Modeling a nanobody against the PhnB protein of Actinomadura

The target was the PhnB protein from Actinomadura, possibly a single domain of it. The site lay across two helical stretches and the loop and strand residues beside them. The binder was a nanobody of 114 residues, numbered here sequentially along the chain rather than by an antibody scheme. All structures were computed, and every effect on binding is a prediction drawn from them, not a measurement.

Target sequence: MNLFPKLVVDDASRAVEFYTTVLGLQETERFETPDEKIVHVRLVHGDVQLTLKDEDAVDAGPTALGLDRSPVIINLDVADPDAVASRMEAGGATVIYPVEDHPYGRMGRLRDPFGHVWIVRRLDGG

Starting nanobody: QVQLQESGGGLVQAGGSLRLSCAASGSVVSGGLVGWYRQAPGKQREFVAISYLGRINYAGSVKGRFTISRDNAKNTVYLQMNSLEPEDTAVYYCNVMRGSGEYWGQGTQVTVSA

At the start, the nanobody's CDR1 residue Leu33 and CDR3 residue Met97 lay against target Thr21 and Arg87. In CDR2, Ile50 covered target Ser86, Arg87 and Ala90, while Tyr52 reached Thr21, Ala90 and Gly91. Framework residues Tyr37 and Phe47 rested on target Ala83 and Ser86, respectively. Each round began from the best design so far and was compared with it.

The first round put proline in place of Arg55 in CDR2, and predicted affinity increased. Arginine had only brushed target Ala90 and Gly92, and proline only brushed Ala90. The gains appeared elsewhere: the backbones of binder Leu53 and Gly54 formed hydrogen bonds with that of target Ala90, and the backbone of binder Gly99 bonded to target Thr21. Proline restricts the chain's motion, so it probably held CDR2 in a shape suited to the helix end. Pro55 was carried forward.

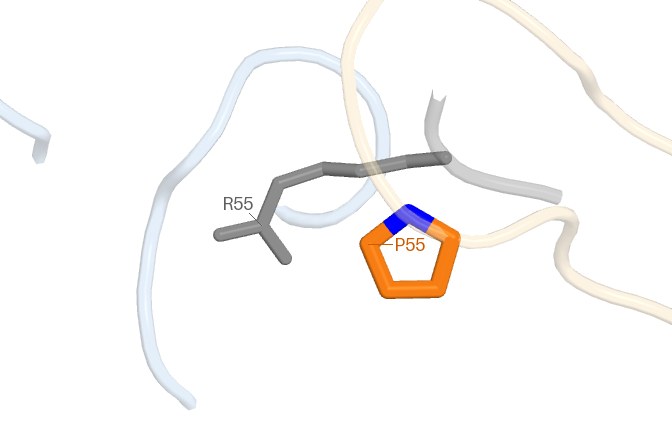
Proline in place of Arg55, with the old binder laid onto the new pose; old side chains are gray, new ones orange and target residues blue, though none is near enough to be drawn here. These views use one predicted model apiece and draw its polar contacts as dashes; the text counts only contacts that most of the models share.

With glycine in place of Ser100 in CDR3, the design ranked higher. Serine had leaned on target Gln26, whereas glycine made a backbone-to-backbone hydrogen bond with target Thr20. Binder Met97 gained contact with target Arg87, although the Gly99 bond to Thr21 disappeared. Having no side chain may have let the loop bring its backbone closer to the target. The glycine stayed.

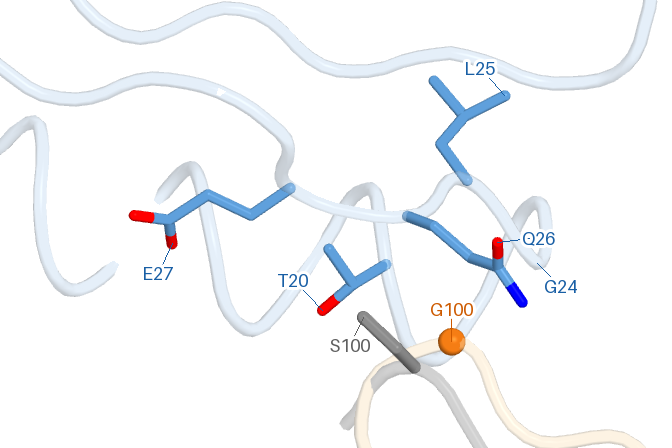
Glycine in place of Ser100, shown with target Thr20, Gly24, Leu25, Gln26 and Glu27.

Tryptophan in place of Gly54 in CDR2 brought a predicted loss. The backbone bond to target Ala90 survived, but the large ring found no contact of its own. Binder Leu53 gained a contact with target Gly91, while Met97 came away from target Thr21. The added bulk may have shifted the fit without offering anything in return, and Gly54 remained.

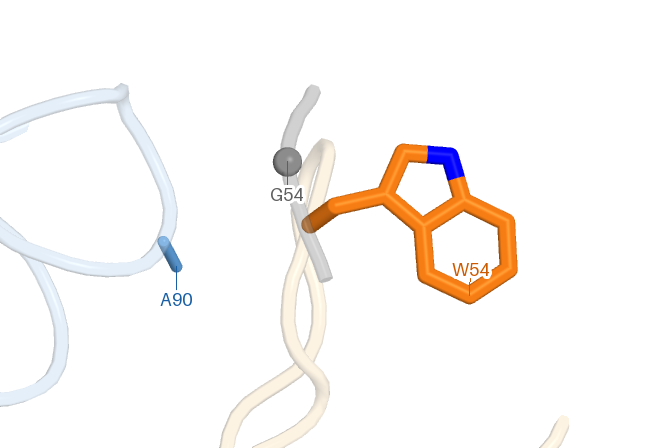
Tryptophan in place of Gly54, beside target Ala90.

The next round combined lysine in place of Arg98 with asparagine in place of Gly99, both in CDR3, and the pair was predicted to bind better. Lysine, like arginine, only grazed target Thr21. Glycine had been in slight contact with target Thr20 and Thr21, and asparagine restored a backbone hydrogen bond to Thr21. That bond was a plausible source of the gain, but neither swap was tried alone. Both entered the best design so far.

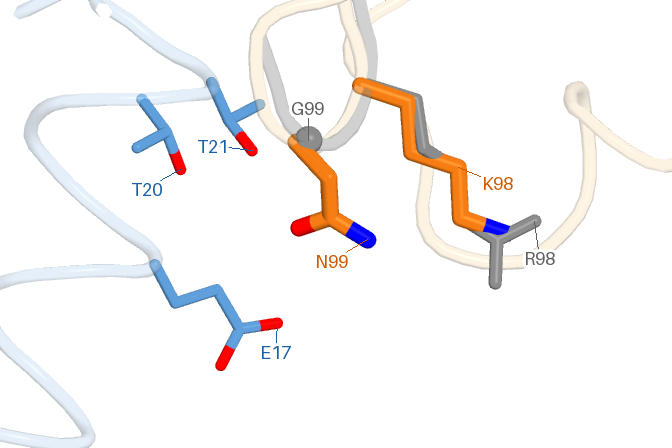
Lysine in place of Arg98 and asparagine in place of Gly99, with target Glu17, Thr20 and Thr21.

When serine went in place of Gly100, restoring the original residue, predicted affinity decreased. Serine hydrogen-bonded to the backbone of target Leu25 and lay against Gln26, and binder Asn99 gained a backbone-to-backbone bond with target Thr21. Glycine's bond to target Thr20 was gone, however. Glycine had now ranked above serine in two backgrounds, suggesting that the close approach to Thr20 was worth more than serine's contacts. Gly100 was retained.

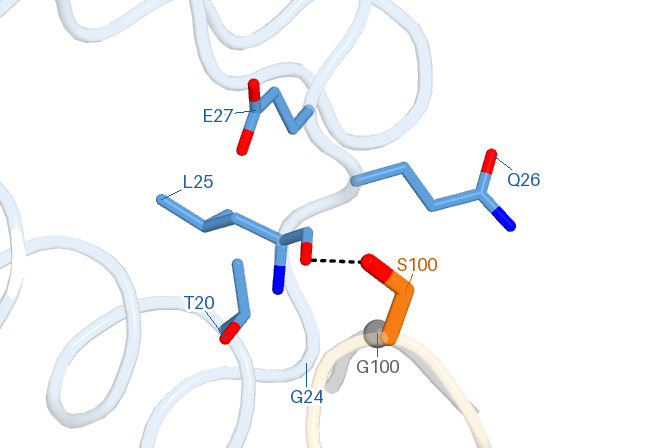
Serine in place of Gly100, near target Thr20, Gly24, Leu25, Gln26 and Glu27.

Serine in place of Pro55 gave a large predicted loss. Serine itself made firmer contact with target Ala90 than proline had. Yet binder Leu53 and Gly54 lost their backbone bonds to Ala90, and Tyr52 lost a contact it had by then with target Val22. This supported the idea that proline mattered for the shape of the loop more than for anything it touched. The swap was dropped.

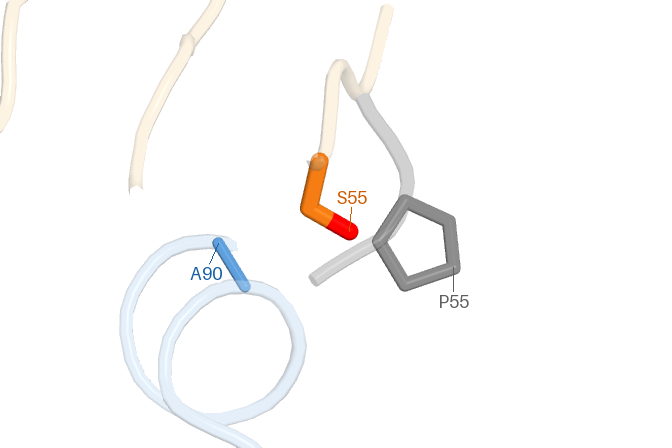
Serine in place of Pro55, next to target Ala90.

Leucine in place of Pro55, together with serine in place of Asn99, ranked far lower. Leucine only skimmed target Ala90, and serine lacked asparagine's backbone bond to target Thr21. Binder Leu33 picked up a contact with Thr21, but the CDR2 backbone bonds to Ala90 and the Tyr52 contact with Val22 vanished again. The repeated pattern pointed toward the removal of proline, though this round could not separate the swaps. Neither was kept.

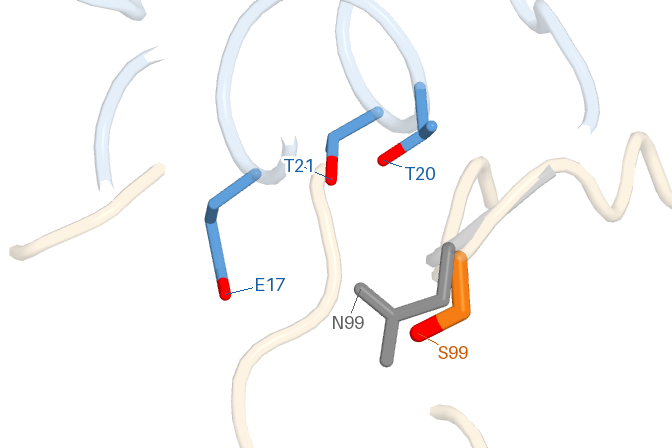
Serine in place of Asn99, with target Glu17, Thr20 and Thr21.

With aspartate in place of Tyr52 in CDR2, predicted affinity fell sharply. Tyrosine had spanned both helices, touching target Thr21, Val22, Ala90 and Gly91, and the variant could not be placed on the target with confidence. A short, charged side chain would probably leave this largely nonpolar patch uncovered and be costly to bury there. Tyr52 stayed.

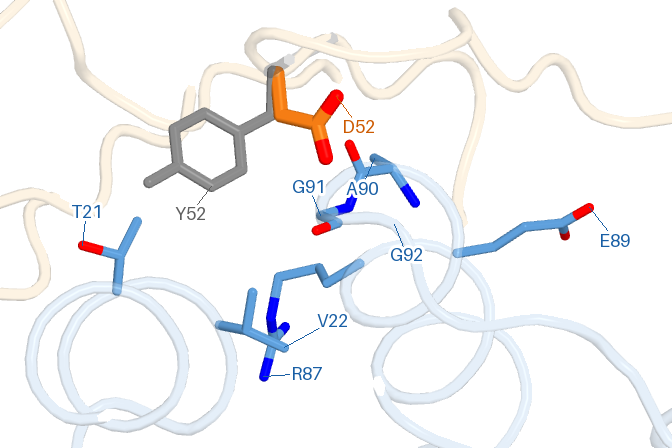
Aspartate in place of Tyr52, laid onto the earlier design's pose among target Thr21, Val22, Arg87, Glu89, Ala90, Gly91 and Gly92.

Valine in place of Asn57 in CDR2 produced a predicted gain. Asparagine had been hydrogen-bonded to the backbone of target Ser86. Valine instead nestled against Ser86, Glu89 and Ala90, and binder Ile50 gained contact with Ala90 relative to the preceding design. A compact nonpolar group seemed to suit this helix face better than a polar one, whose bond would have to compete with water. Val57 was carried forward.

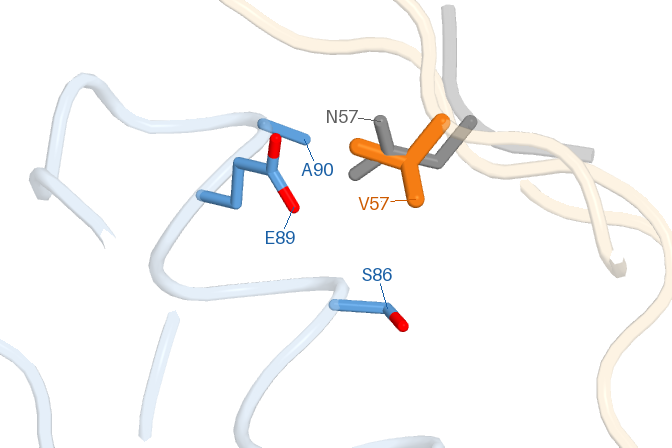
Valine in place of Asn57, with target Ser86, Glu89 and Ala90.

Phenylalanine in place of Leu33 in CDR1, paired with histidine in place of Gly54, was predicted to bind far worse. Leucine had been seated against target Val22 and Arg87, and glycine had bonded to the backbone of Ala90. The variant had no reliable pose. Either ring might have crowded the interface, so the loss could not be assigned to one of them, and both were discarded.

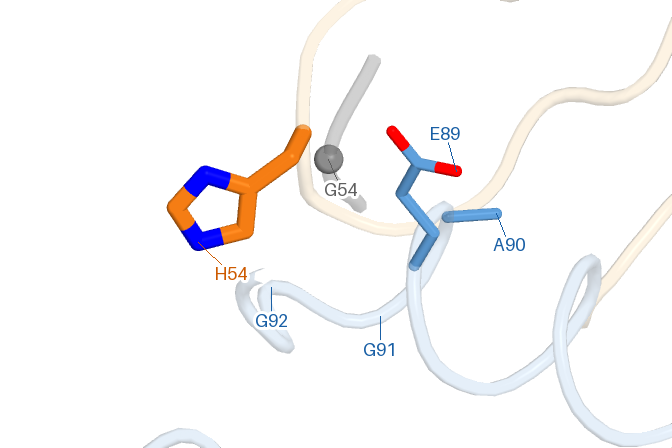
Histidine in place of Gly54, with target Glu89, Ala90, Gly91 and Gly92.

Glutamate in place of Leu33 led to a steep decrease in predicted affinity. Although target Arg87 offered a possible charge partner, no credible bound arrangement emerged. Leucine had probably been using the hydrocarbon part of that arginine, along with Val22, as a nonpolar surface that a carboxylate would suit poorly. Leucine was retained.

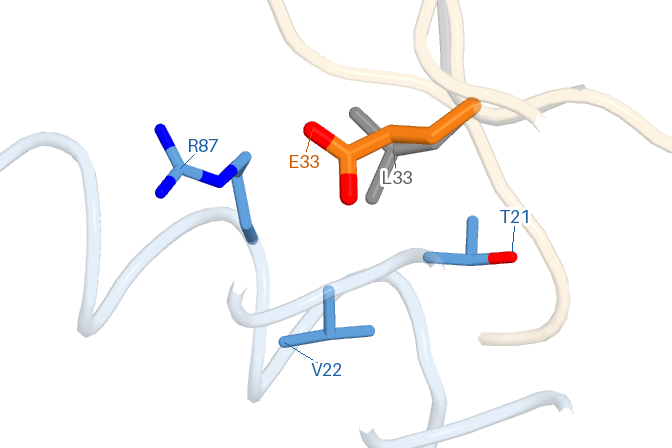
Glutamate in place of Leu33, laid onto the earlier design's pose by target Thr21, Val22 and Arg87.

With tryptophan in place of Pro55, the design ranked much lower. Proline had only lightly touched target Glu89 and Ala90, yet its replacement left the binding pose uncertain. No new contacts could be read, but the result fitted the view that CDR2 relied on proline's constraint. The best design so far was unchanged.

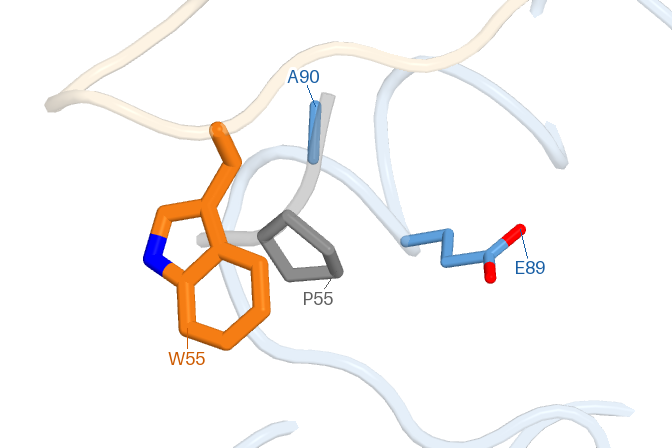
Tryptophan in place of Pro55, near target Glu89 and Ala90.

Asparagine in place of Leu33 caused a large predicted loss. Leucine's packing against target Val22 and Arg87 gave way to a model with no dependable pose. Asparagine is uncharged and roughly leucine's shape, so polarity itself, and not just glutamate's charge, appeared unwelcome here. The swap was set aside.

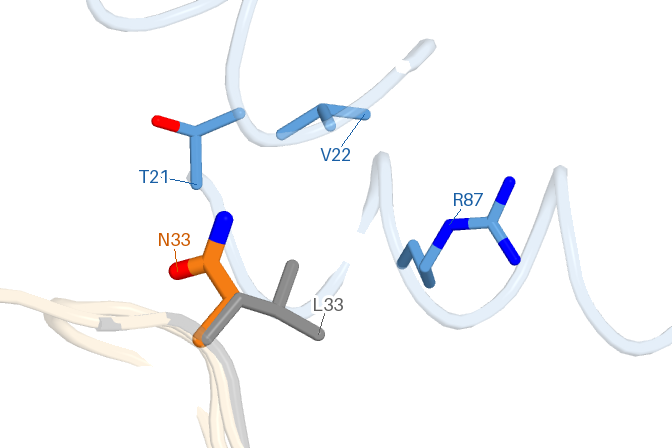
Asparagine in place of Leu33, laid onto the earlier design's pose with target Thr21, Val22 and Arg87.

Serine in place of Asn99, this time alone, left predicted affinity about the same. Serine kept the backbone bond to target Thr21 and added a hydrogen bond to Glu17, while binder Gly100 lost a backbone bond it had formed to target Gln26. These changes may have offset each other. The result also made Leu55 the likelier cause of the earlier paired loss, although the background now included Val57. Asn99 stayed.

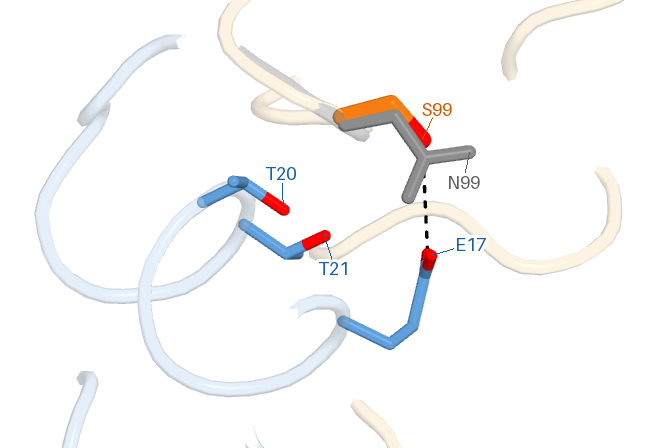
Serine in place of Asn99, alongside target Glu17, Thr20 and Thr21.

A round with methionine in place of Leu33 and proline in place of Leu53 in CDR2 ranked far lower. Leu33 had contacted target Val22 and Arg87, and Leu53 had bonded to the backbone of Ala90, but the variant yielded no trustworthy pose. Proline has no backbone amide hydrogen to donate and may have broken that bond, while flexible methionine may have fitted less snugly. Their effects were not separated, and neither was adopted.

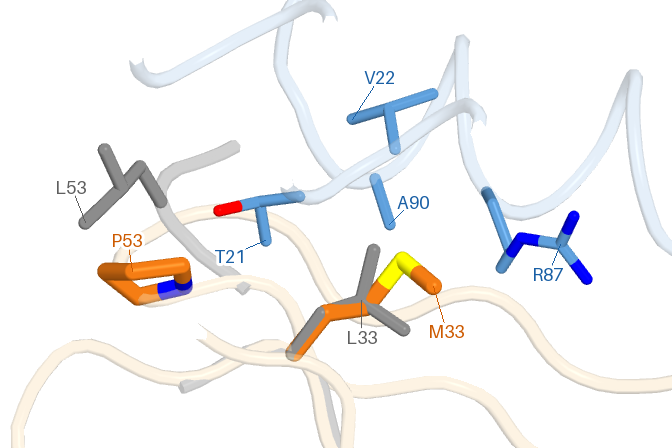
Methionine in place of Leu33 and proline in place of Leu53, laid onto the earlier design's pose with target Thr21, Val22, Arg87 and Ala90.

Tryptophan in place of Leu53, with tyrosine in place of Asn99, was predicted to bind worse. Both positions kept their backbone bonds. Tryptophan also spread over target Arg14, Glu17, Phe18 and Gly91, and tyrosine lay against Glu17, while binder Phe47 lost touch with target Ala83. The contacts did not clearly explain the decrease, and the pair was dropped.

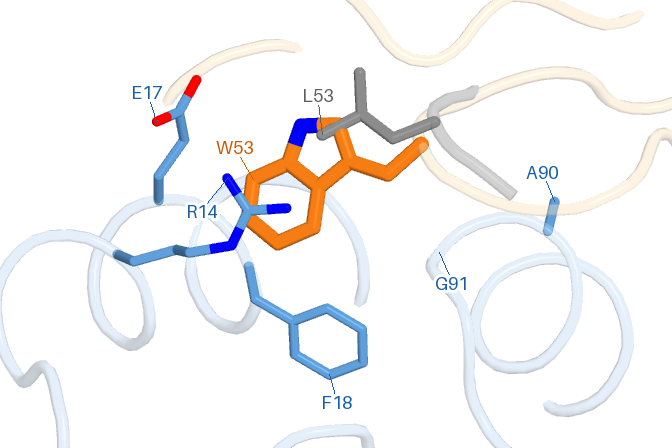
Tryptophan in place of Leu53, with target Arg14, Glu17, Phe18, Ala90 and Gly91.

For isoleucine in place of Leu33 and proline in place of Val57, predicted affinity decreased greatly. Isoleucine held target Arg87 but met Thr21 instead of Val22. Proline kept target Ser86 and Ala90 but missed Glu89. Binder Ile50 also lost Ala90, and Met97 lost Thr21. Both swaps were nonpolar, so shape or backbone geometry was the likelier problem, though either could have been responsible. Leu33 and Val57 remained.

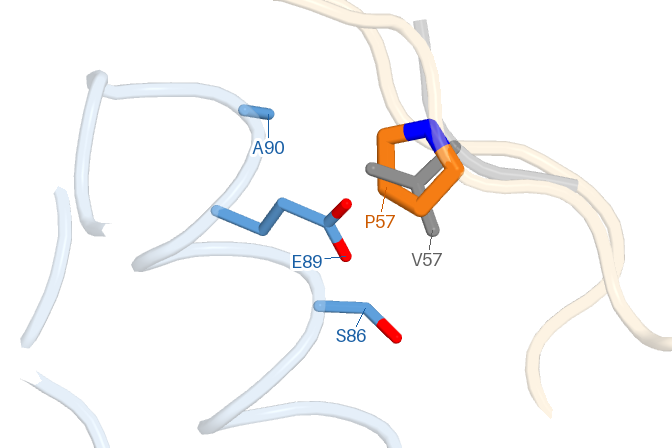
Proline in place of Val57, beside target Ser86, Glu89 and Ala90.

Glutamate in place of Ile50 in CDR2 was predicted to bind far worse. Isoleucine had covered target Ser86, Arg87 and Ala90. Glutamate engaged only Arg87, through packing, a salt bridge and a hydrogen bond to its backbone, and binder Tyr37 and Asn95 also bonded to that arginine. Meanwhile binder Phe47 came away from target Asp82 and Ala83. The polar network apparently could not repay the cost of burying a charge and losing that packing. Ile50 was kept.

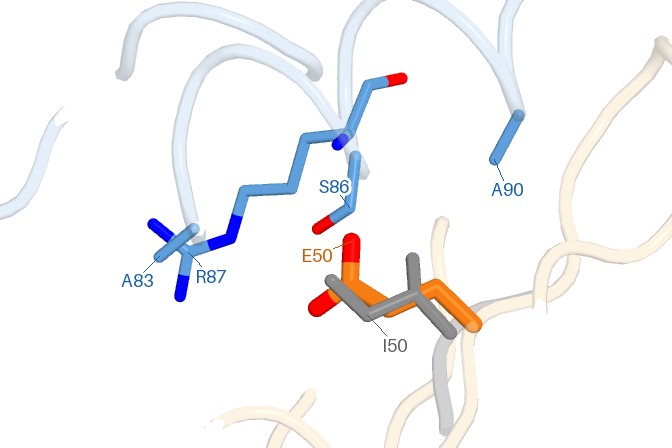
Glutamate in place of Ile50, with target Ala83, Ser86, Arg87 and Ala90.

The best design overall was the one reached with the Val57 swap. It differed from the start by Pro55, Val57, Lys98, Asn99 and Gly100, ranked far higher, and had a confidently modeled interface.

Final nanobody: QVQLQESGGGLVQAGGSLRLSCAASGSVVSGGLVGWYRQAPGKQREFVAISYLGPIVYAGSVKGRFTISRDNAKNTVYLQMNSLEPEDTAVYYCNVMKNGGEYWGQGTQVTVSA

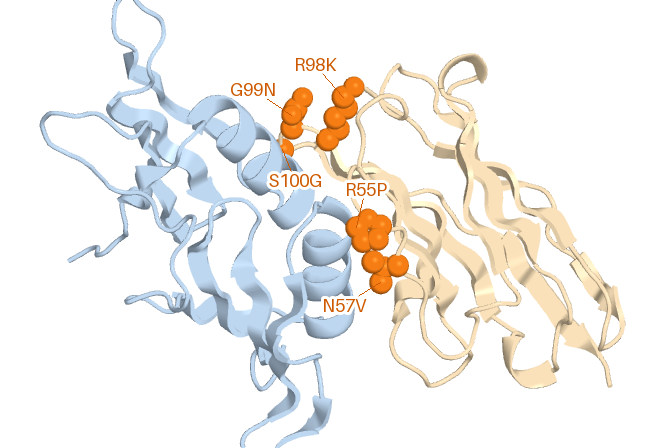
The whole final complex, with the target pale blue, the binder pale orange and the side chains that differ from the start as orange spheres.

For this target, the predictions favored a largely nonpolar center edged by backbone hydrogen bonds. In the center, they favored binder leucine at 33 against target Val22 and Arg87, isoleucine at 50 and valine at 57 along the helix from Ser86 to Ala90, and tyrosine at 52 bridging the helices. Binder Tyr37, Phe47 and Met97 added packing but were never varied. At one edge, Pro55 appeared to position Leu53 and Gly54 for backbone bonds to target Ala90. At the other, glycine at 100 reached target Thr20 and Gln26, while asparagine or serine at 99 served about equally against Thr21.

The predictions argued against replacing Pro55, adding bulk at 54, putting polar side chains at 33, and putting acidic ones at 50 or 52, even with target Arg87 nearby. Larger aromatic contacts and a new salt bridge did not ensure a higher rank, so a swap was best judged by what happened across the whole modeled interface.